# Fitting an antibody to the helices of a YlxR domain protein

How do you grip a surface where greasy and charged side chains lie next to one another? That is the problem posed by this YlxR domain-containing protein from Bacillota. Its helices present leucines and tyrosines among glutamates, lysines and arginine, so a binder has to cover the hydrocarbon without stranding the charges.

Here is the target: MCRLSGTKSKKEMIRVVRTPEGEVVIDDTGRKAGRGVYLCRRLSCLEKAYKEHRLERSLKTDVAAEIYEKLRHALL

And here is our starting antibody Fv: VH: EVQLQQSGPELVKPGASVKISCKTSGYTFTNDVWYWVKQSLGKSLEWIGGNLTLNDNATYKQFFKGKATLTVDKSSSTAYMELRSLTSEDSAVYYCARYVLPASSIKDFWGQGTSVTVSS VL: DIVMTQSQKFMSTSVGDRVSVTCKSSQNVFIFLAWYQQKPGQSPKALIYSASKRYSGVPDHFTGSGSGTDFTLTISNVQSADLAEYFCQQYFMNVFTFGGGTKLEIK

This is the structural model for those sequences.
């Protein structure tokens, strides 16, 4: 999770959620049920999340490489 | 099947401009990244820049800013690269390519290349 | 920009051998690395994405490995058709960059 200094709009953030069924997905709407973590839409935030395993730690589960690929694509 | 068809070879004089087209057939242009690559004779691939699907603004490698202009016409599924103020150092084969991230078993797509020769 | 270095510009091998092409990035690119093959007179063809995943239709004797700054493309049981130049390319930054290439010659 990239921590922000202040309030940011949802267009500046990507939500990754662990659903009640245990699946990790990107939440485009912000409305999916489950434990979520927000990532800012900067490559530095993706870098920090990857290095420090912030998604795994916040969601308390493994996060597949496919999710990181989808996050990279979303930051294009 | 998906094909990227580039415009034909260009032989031009120094100082001129050229505009290379790259038309996709067999695919609806959506969230894909388009990019362009330069390859001078006997040399490596050089990434020029690309058009991002999240916005229409192009991203350029610093060396190519001011040299190349990249645009996309979504209605015709055609990408364009304009090279300006040509010199002999711009003589190369230029490729367009589609880079799909993440790749879900989608094959890569490269154009056939467009040769640009700048001669005095 | 991220510099991608392929320290071996030329490699020579024999059919049936195993060869490894290396690539080093100037900074961490995590898994966001691709490998391309360019046969003489042809356009480049993507082989590997995410450092280790093969594109559809790519033979399984091409194996990508590594993460971070050090990456390897391994070609096992080399075939004459593998005569090509191989390029790594990072896509972690929105300015992509290629390595200088490694020409594989087959005796």
């Amino acid at each position: 999770m990239c921590r922000l200094s202040g309030t940011k709009s949802k267009k500046e953030m990507i939500r990754v959620v662990r659903t009640p069924e245990g699946e990790v997905v990107i939440d485009d709407t912000g409305r999916k049920a489950g434990r979520g973590v927000y990532l800012c839409r900067r490559l530095s935030c993706l870098e920090k999340a990857y290095k420090e395993h912030r998604l795994e730690r916040s969601l308390k589960t493994d996060v597949a490489a496919e999710i990181y690929e989808k996050l990279r694509h979303a930051l294009l | 099947e998906v094909q990227l068809q580039q415009s034909g070879p260009e032989l031009v004089k120094p100082g001129a401009s050229v505009k290379i087209s790259c038309k996709t057939s067999g695919y609806t242009f959506t969230n894909d990244v388009w990019y362009w690559v330069k390859q001078s004779l006997g040399k490596s691939l050089e990434w020029i820049g690309g058009n991002l699907t999240l916005n229409d603004n192009a991203t350029y490698k610093q060396f190519f800013k001011g040299k190349a202009t990249l645009t996309v016409d979504k209605s015709s599924s055609t990408a364009y690269m304009e090279l300006r103020s040509l010199t002999s150092e711009d003589s190369a084969v230029y490729y367009c390519a589609r880079y799909v991230l993440p790749a879900s078993s989608i094959k890569d797509f490269w154009g056939q290349g467009t040769s640009v020769t700048v001669s005095s | 920009d991220i510099v991608m270095t392929q320290s071996q510009k030329f490699m020579s091998t024999s059919v049936g051998d195993r060869v490894s092409v290396t690539c080093k990035s100037s900074q961490n690119v995590f898994i966001f690395l691709a490998w391309y093959q360019q046969k003489p007179g042809q356009s480049p063809k993507a082989l590997i994405y995410s450092a280790s995943k093969r594109y559809s239709g790519v033979p399984d004797h091409f194996t990508g490995s590594g993460s971070g700054t050090d990456f390897t493309l391994t070609i096992s049981n080399v075939q004459s058709a593998d005569l090509a130049e191989y390029f790594c390319q990072q896509y972690f930054m929105n300015v992509f960059t290629f390595g200088g290439g490694t020409k594989l010659e087959i005796k």

Every structure and binding change we discuss comes from computation, with nothing measured at the bench. H: and L: mark the antibody's heavy and light chains, and residues without a prefix belong to the target. Numbering runs sequentially along each chain rather than following an antibody scheme.

At the outset, the light chain meets the helices around Tyr50, Glu69 and Arg72, while the heavy chain reaches Glu69, His73 and the terminal Leu76. We compare each mutant with the working design, meaning the best one so far.

## H:Asn55→Lys

The H:Asn55→Lys mutant is predicted to be a stronger binder than the starting antibody. Yet neither side chain at this CDR-H2 position makes steady contact with the target, and L:Asn94 even loses its packing against Leu76. The contacts leave the gain unexplained. We carry the lysine forward in the working design.

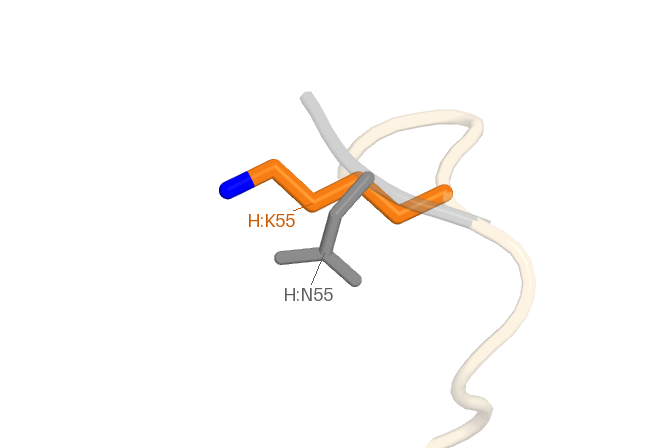
H:Asn55→Lys, with no target residue near enough to draw; in the close-ups, the old side chain is gray, the new one orange and target residues blue. Throughout, dashed lines are the polar contacts of just the one model drawn; the discussion ignores those that don't recur across predictions.

## L:Asn94→Ser

With L:Asn94→Ser present, the antibody's hold is expected to loosen. In CDR-L3, the asparagine hydrogen-bonds to Arg72, whereas serine only grazes Leu76. L:Tyr91 gains packing on Arg72, but the backbone hydrogen bonds from L:Phe92 and L:Met93 to that arginine disappear, as does L:Ser50's packing on Glu69. Perhaps the short side chain leaves the whole loop less well seated. We keep asparagine.

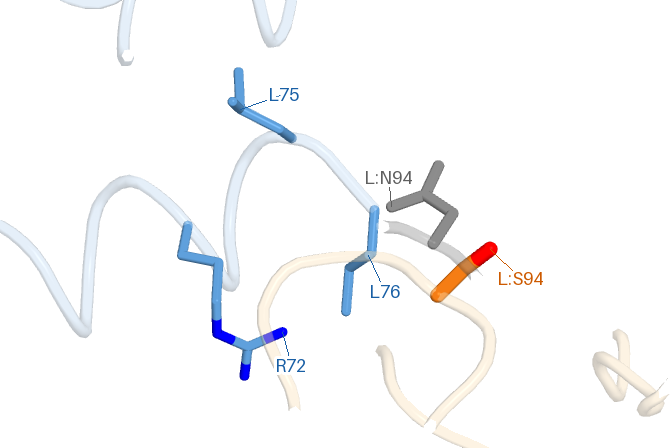
L:Asn94→Ser beside Arg72, Leu75 and Leu76.

## L:Phe92→Tyr

Applied to the working design, L:Phe92→Tyr is predicted to be highly detrimental to binding. This CDR-L3 phenylalanine packs against Leu43 and Glu47. Tyrosine keeps the backbone bond to Arg72 but trades that packing for a hydrogen bond to Glu47.

Elsewhere, H:Lys55 gains a bond to the Leu76 backbone and L:Tyr49 packs on Glu69, while L:Ile31 loses its packing on Ala65 and L:Ser50 on Glu69. The new polar contacts apparently cannot repay the lost packing, so phenylalanine stays.

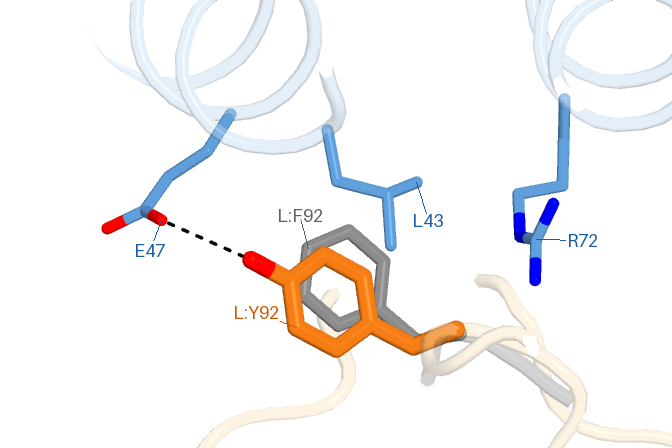
L:Phe92→Tyr with Leu43, Glu47 and Arg72.

## L:Ile31→Arg

In the model, L:Ile31→Arg impairs binding severely. The isoleucine, in CDR-L1, rests against Tyr50 and Ala65; with arginine, the complex has no reliable predicted arrangement. There are glutamates nearby, but a long, charged side chain is plausibly a poor substitute for compact hydrocarbon here. We retain isoleucine.

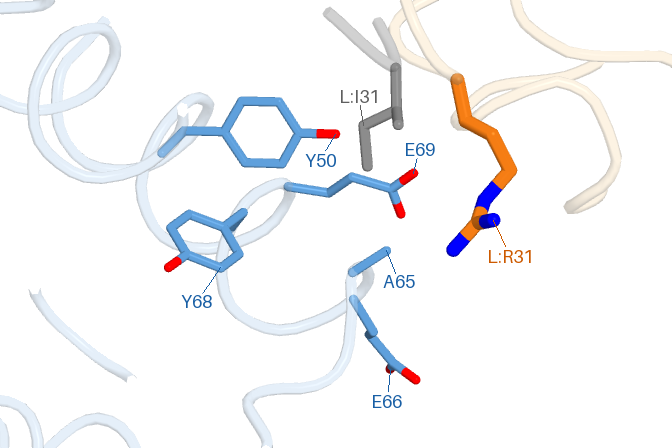
L:Ile31→Arg among Tyr50, Ala65, Glu66, Tyr68 and Glu69.

## H:Asn31→His

The H:Asn31→His mutant is computed to bind about as well as the working design. Now we are in CDR-H1, where asparagine just brushes His73 and histidine does the same. This position seems too peripheral for the exchange to matter, and we leave it as it was.

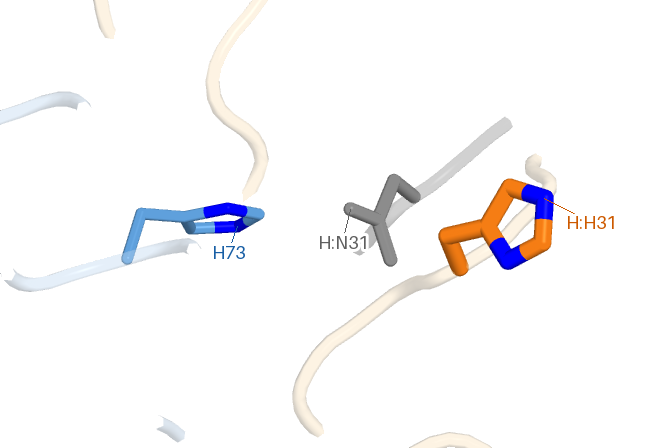
H:Asn31→His near His73.

## L:Phe92→Leu

With L:Phe92→Leu in place, the predicted grip holds roughly steady. Leucine gives up the packing on Glu47 but preserves both the Leu43 contact and the backbone bond to Arg72. Set this beside tyrosine, which loses Leu43, and we can infer that nonpolar contact with Leu43 matters more than having an aromatic ring. With no clear gain, phenylalanine remains.

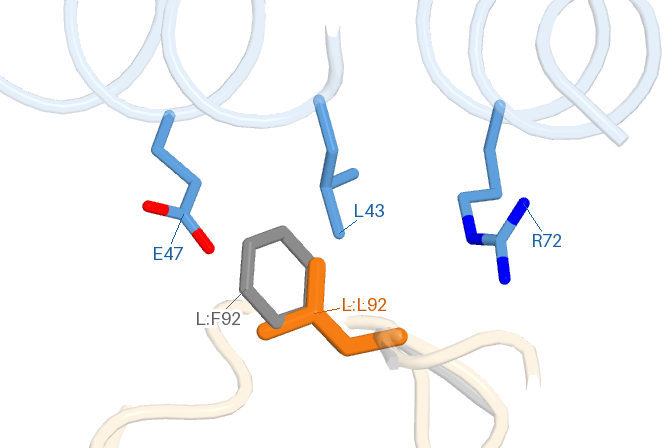
L:Phe92→Leu with Leu43, Glu47 and Arg72.

## H:Leu52→Ile

H:Leu52→Ile is predicted to be detrimental to binding. The CDR-H2 leucine packs against Leu76, which isoleucine scarcely reaches. These side chains are isomers, both hydrophobic, so shape is the likely difference: isoleucine branches closer to the backbone and puts less bulk at its far end. We stay with leucine.

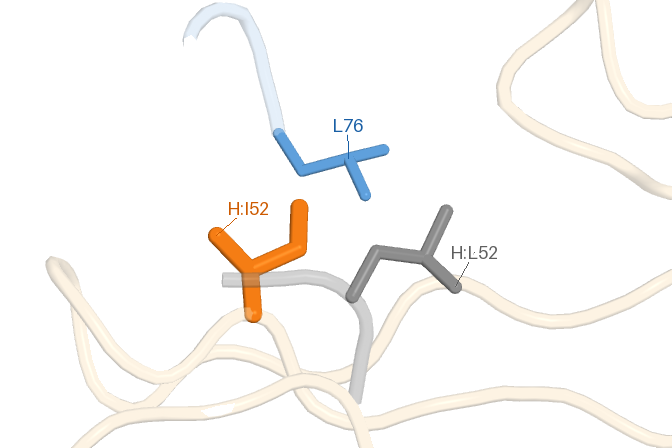
H:Leu52→Ile facing Leu76.

## L:Tyr49→Asp

L:Tyr49→Asp probably impairs binding, and by a wide margin. This framework tyrosine makes only glancing contact with Glu66 and Glu69, yet the aspartate mutant yields no convincing complex. A carboxylate near two others could be repelled, and removing the ring might also unsettle the neighboring loops. We cannot separate those explanations, and we keep tyrosine.

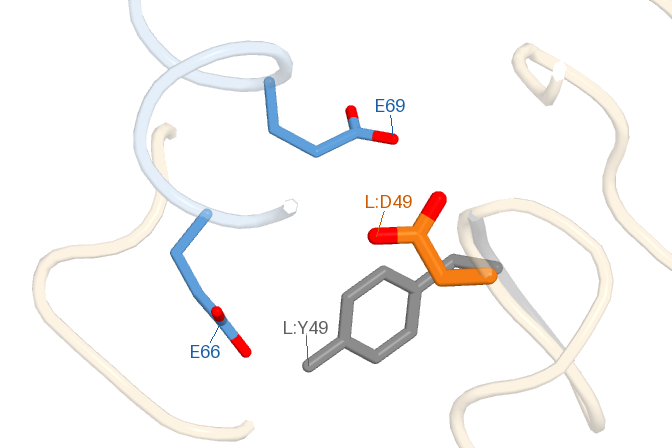
L:Tyr49→Asp laid onto the earlier design's pose, near Glu66 and Glu69.

## H:Leu52→Asp

The H:Leu52→Asp mutant is predicted to be a far weaker binder than the working design. Where leucine packs on Leu76, aspartate offers a short, charged group, and the antibody no longer finds a dependable placement. Together with the isoleucine result, this suggests that Leu76 needs a partner both nonpolar and suitably shaped. Leucine stays.

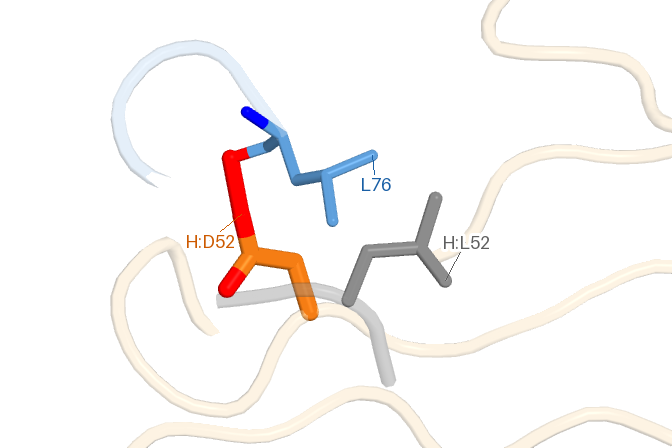
H:Leu52→Asp facing Leu76.

## L:Phe32→Tyr

Once L:Phe32→Tyr is present, the modelled hold loosens drastically. Consider what surrounds this CDR-L1 ring: Leu46, Tyr50, Tyr68, Glu69 and Arg72. Add just a hydroxyl, and the binding mode becomes uncertain. The ring seems to occupy a close-fitting hollow, where an extra polar group may find neither room nor a partner. We retain phenylalanine.

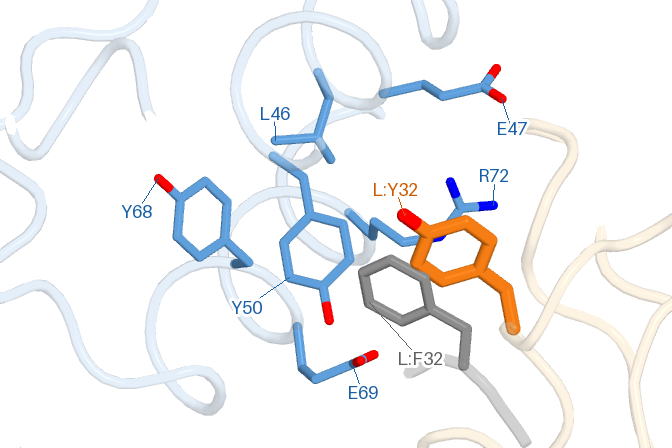
L:Phe32→Tyr amid Leu46, Glu47, Tyr50, Tyr68, Glu69 and Arg72.

## L:Asn94→Met

Applied here, L:Asn94→Met is predicted to be essentially neutral. Methionine only skims Arg72, so the asparagine's hydrogen bond is gone. L:Met93's backbone bond to Arg72 and H:Leu101's packing on Lys70 go too, while H:Lys55 gains a bond to the Leu76 backbone.

The asparagine's bond therefore looks dispensable. Methionine may fare better than serine because L:Phe92's backbone bond survives, or because the new lysine contact compensates. The working design is unchanged.

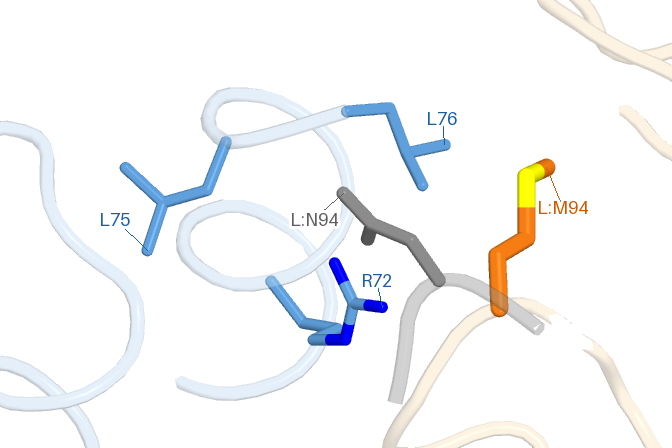
L:Asn94→Met beside Arg72, Leu75 and Leu76.

## L:Ile31→Trp

The calculations indicate that L:Ile31→Trp greatly impairs binding. Isoleucine's packing against Tyr50 and Ala65 gives way to a complex that cannot be modelled with any assurance. Tryptophan is uncharged, but like arginine it is much larger than isoleucine, so limited space could account for both results. Isoleucine remains.

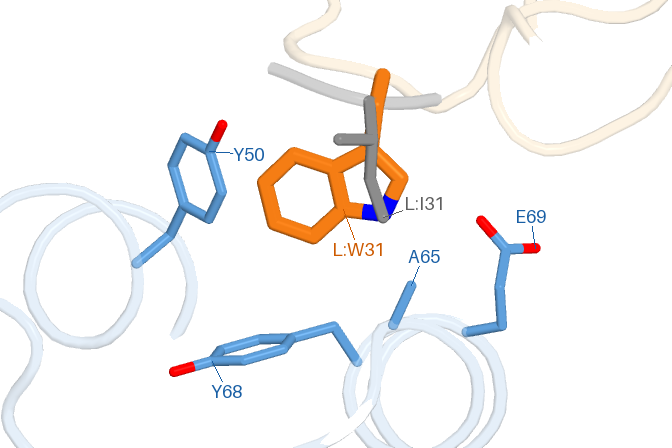
L:Ile31→Trp among Tyr50, Ala65, Tyr68 and Glu69.

## L:Phe30→Leu

The L:Phe30→Leu mutant is predicted to be a much stronger binder than the working design. In CDR-L1, the phenylalanine lies against Glu47, Tyr50 and Lys51. Leucine keeps Glu47 and Tyr50, and L:Asn28 takes over the packing on Lys51. The smaller side chain may let the loop settle more comfortably against the helix, although so modest a rearrangement hardly explains the size of the gain. Leucine joins H:Lys55 in the working design.

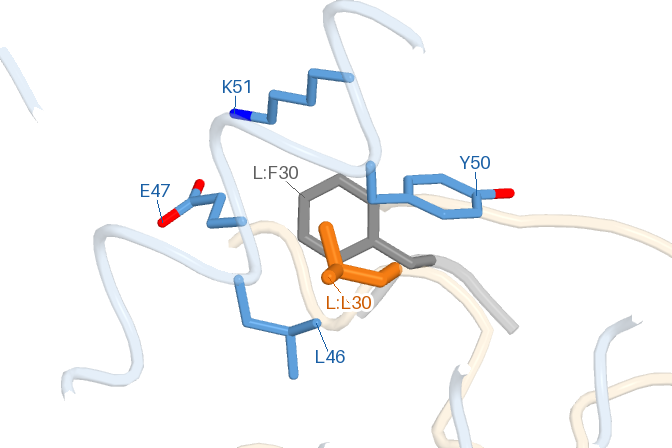
L:Phe30→Leu with Leu46, Glu47, Tyr50 and Lys51.

## L:Phe32→Pro

With L:Phe32→Pro present, the hold is expected to loosen sharply. In the updated working design, phenylalanine packs on Leu46, Tyr68, Glu69 and Arg72; with proline, no trustworthy complex emerges. Proline removes the aromatic surface and constrains the backbone, so it may both empty the hollow and distort the loop. We keep phenylalanine.

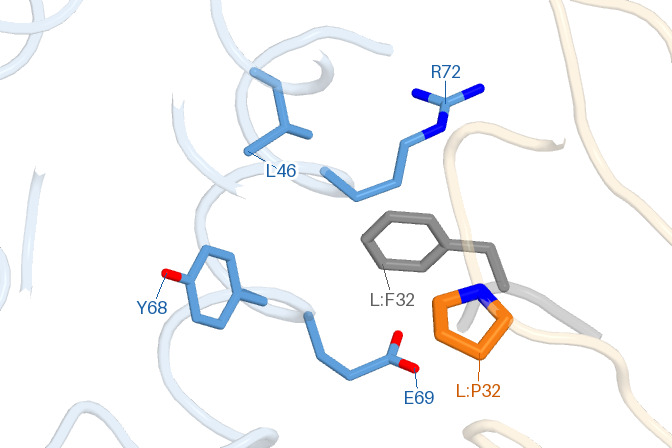
L:Phe32→Pro laid onto the earlier design's pose, with Leu46, Tyr68, Glu69 and Arg72.

## L:Phe32→His

L:Phe32→His is predicted to be very damaging to binding. Histidine offers a flat ring, but a smaller and more polar one, and phenylalanine's packing on Leu46, Tyr68, Glu69 and Arg72 again gives way to an unresolved placement. Taken with tyrosine and proline, this points to a need for both the shape and the nonpolar character of phenylalanine, which we retain.

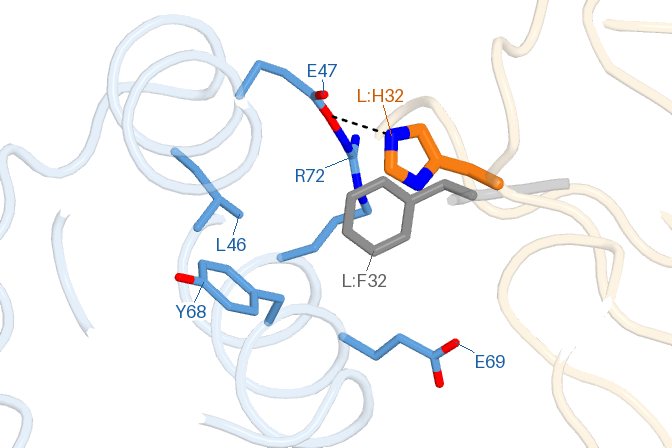
L:Phe32→His amid Leu46, Glu47, Tyr68, Glu69 and Arg72.

## What this target wants

The best design overall carries H:Asn55→Lys and L:Phe30→Leu. It is predicted to bind far better than the starting antibody, though its modelled interface is only moderately certain.

Here is its sequence: VH: EVQLQQSGPELVKPGASVKISCKTSGYTFTNDVWYWVKQSLGKSLEWIGGNLTLKDNATYKQFFKGKATLTVDKSSSTAYMELRSLTSEDSAVYYCARYVLPASSIKDFWGQGTSVTVSS VL: DIVMTQSQKFMSTSVGDRVSVTCKSSQNVLIFLAWYQQKPGQSPKALIYSASKRYSGVPDHFTGSGSGTDFTLTISNVQSADLAEYFCQQYFMNVFTFGGGTKLEIK

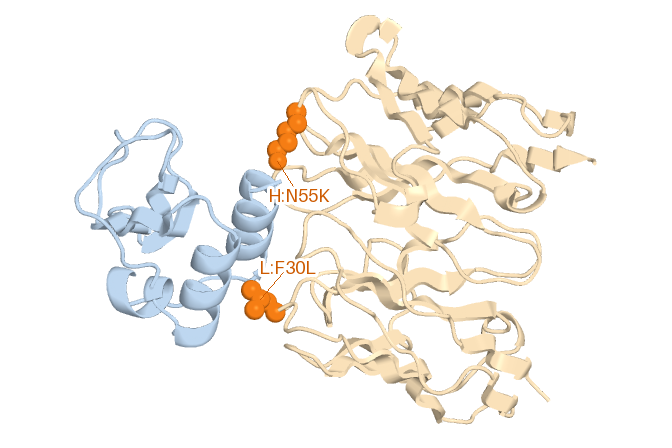
The whole final complex, with the target pale blue, the antibody pale orange and the side chains that differ from the start as orange spheres.

The predictions favor closely fitted nonpolar side chains. In CDR-L1, that means leucine at L:30 against Glu47 and Tyr50, compact isoleucine at L:31 against Tyr50 and Ala65, and phenylalanine at L:32 among Leu46, Tyr68, Glu69 and Arg72. Either phenylalanine or leucine at L:92 can cover Leu43, and leucine at H:52 suits Leu76.

Around that packing, the model supplies the charges with partners. Glu69 takes hydrogen bonds from H:Tyr99, L:Ser50 and L:Tyr91, and Arg72 bonds to the CDR-L3 backbone and L:Asn94. Lysine is favored at H:55 for reasons the contacts do not reveal, while H:31 tolerates histidine and L:94 tolerates methionine.

What the predictions discourage is extra bulk at L:31, a hydroxyl on the ring at L:32 or L:92, histidine or proline at L:32, serine at L:94, isoleucine at H:52, and aspartate at either H:52 or L:49. On this surface, they favor preserving a snug fit over trading it for another hydrogen bond.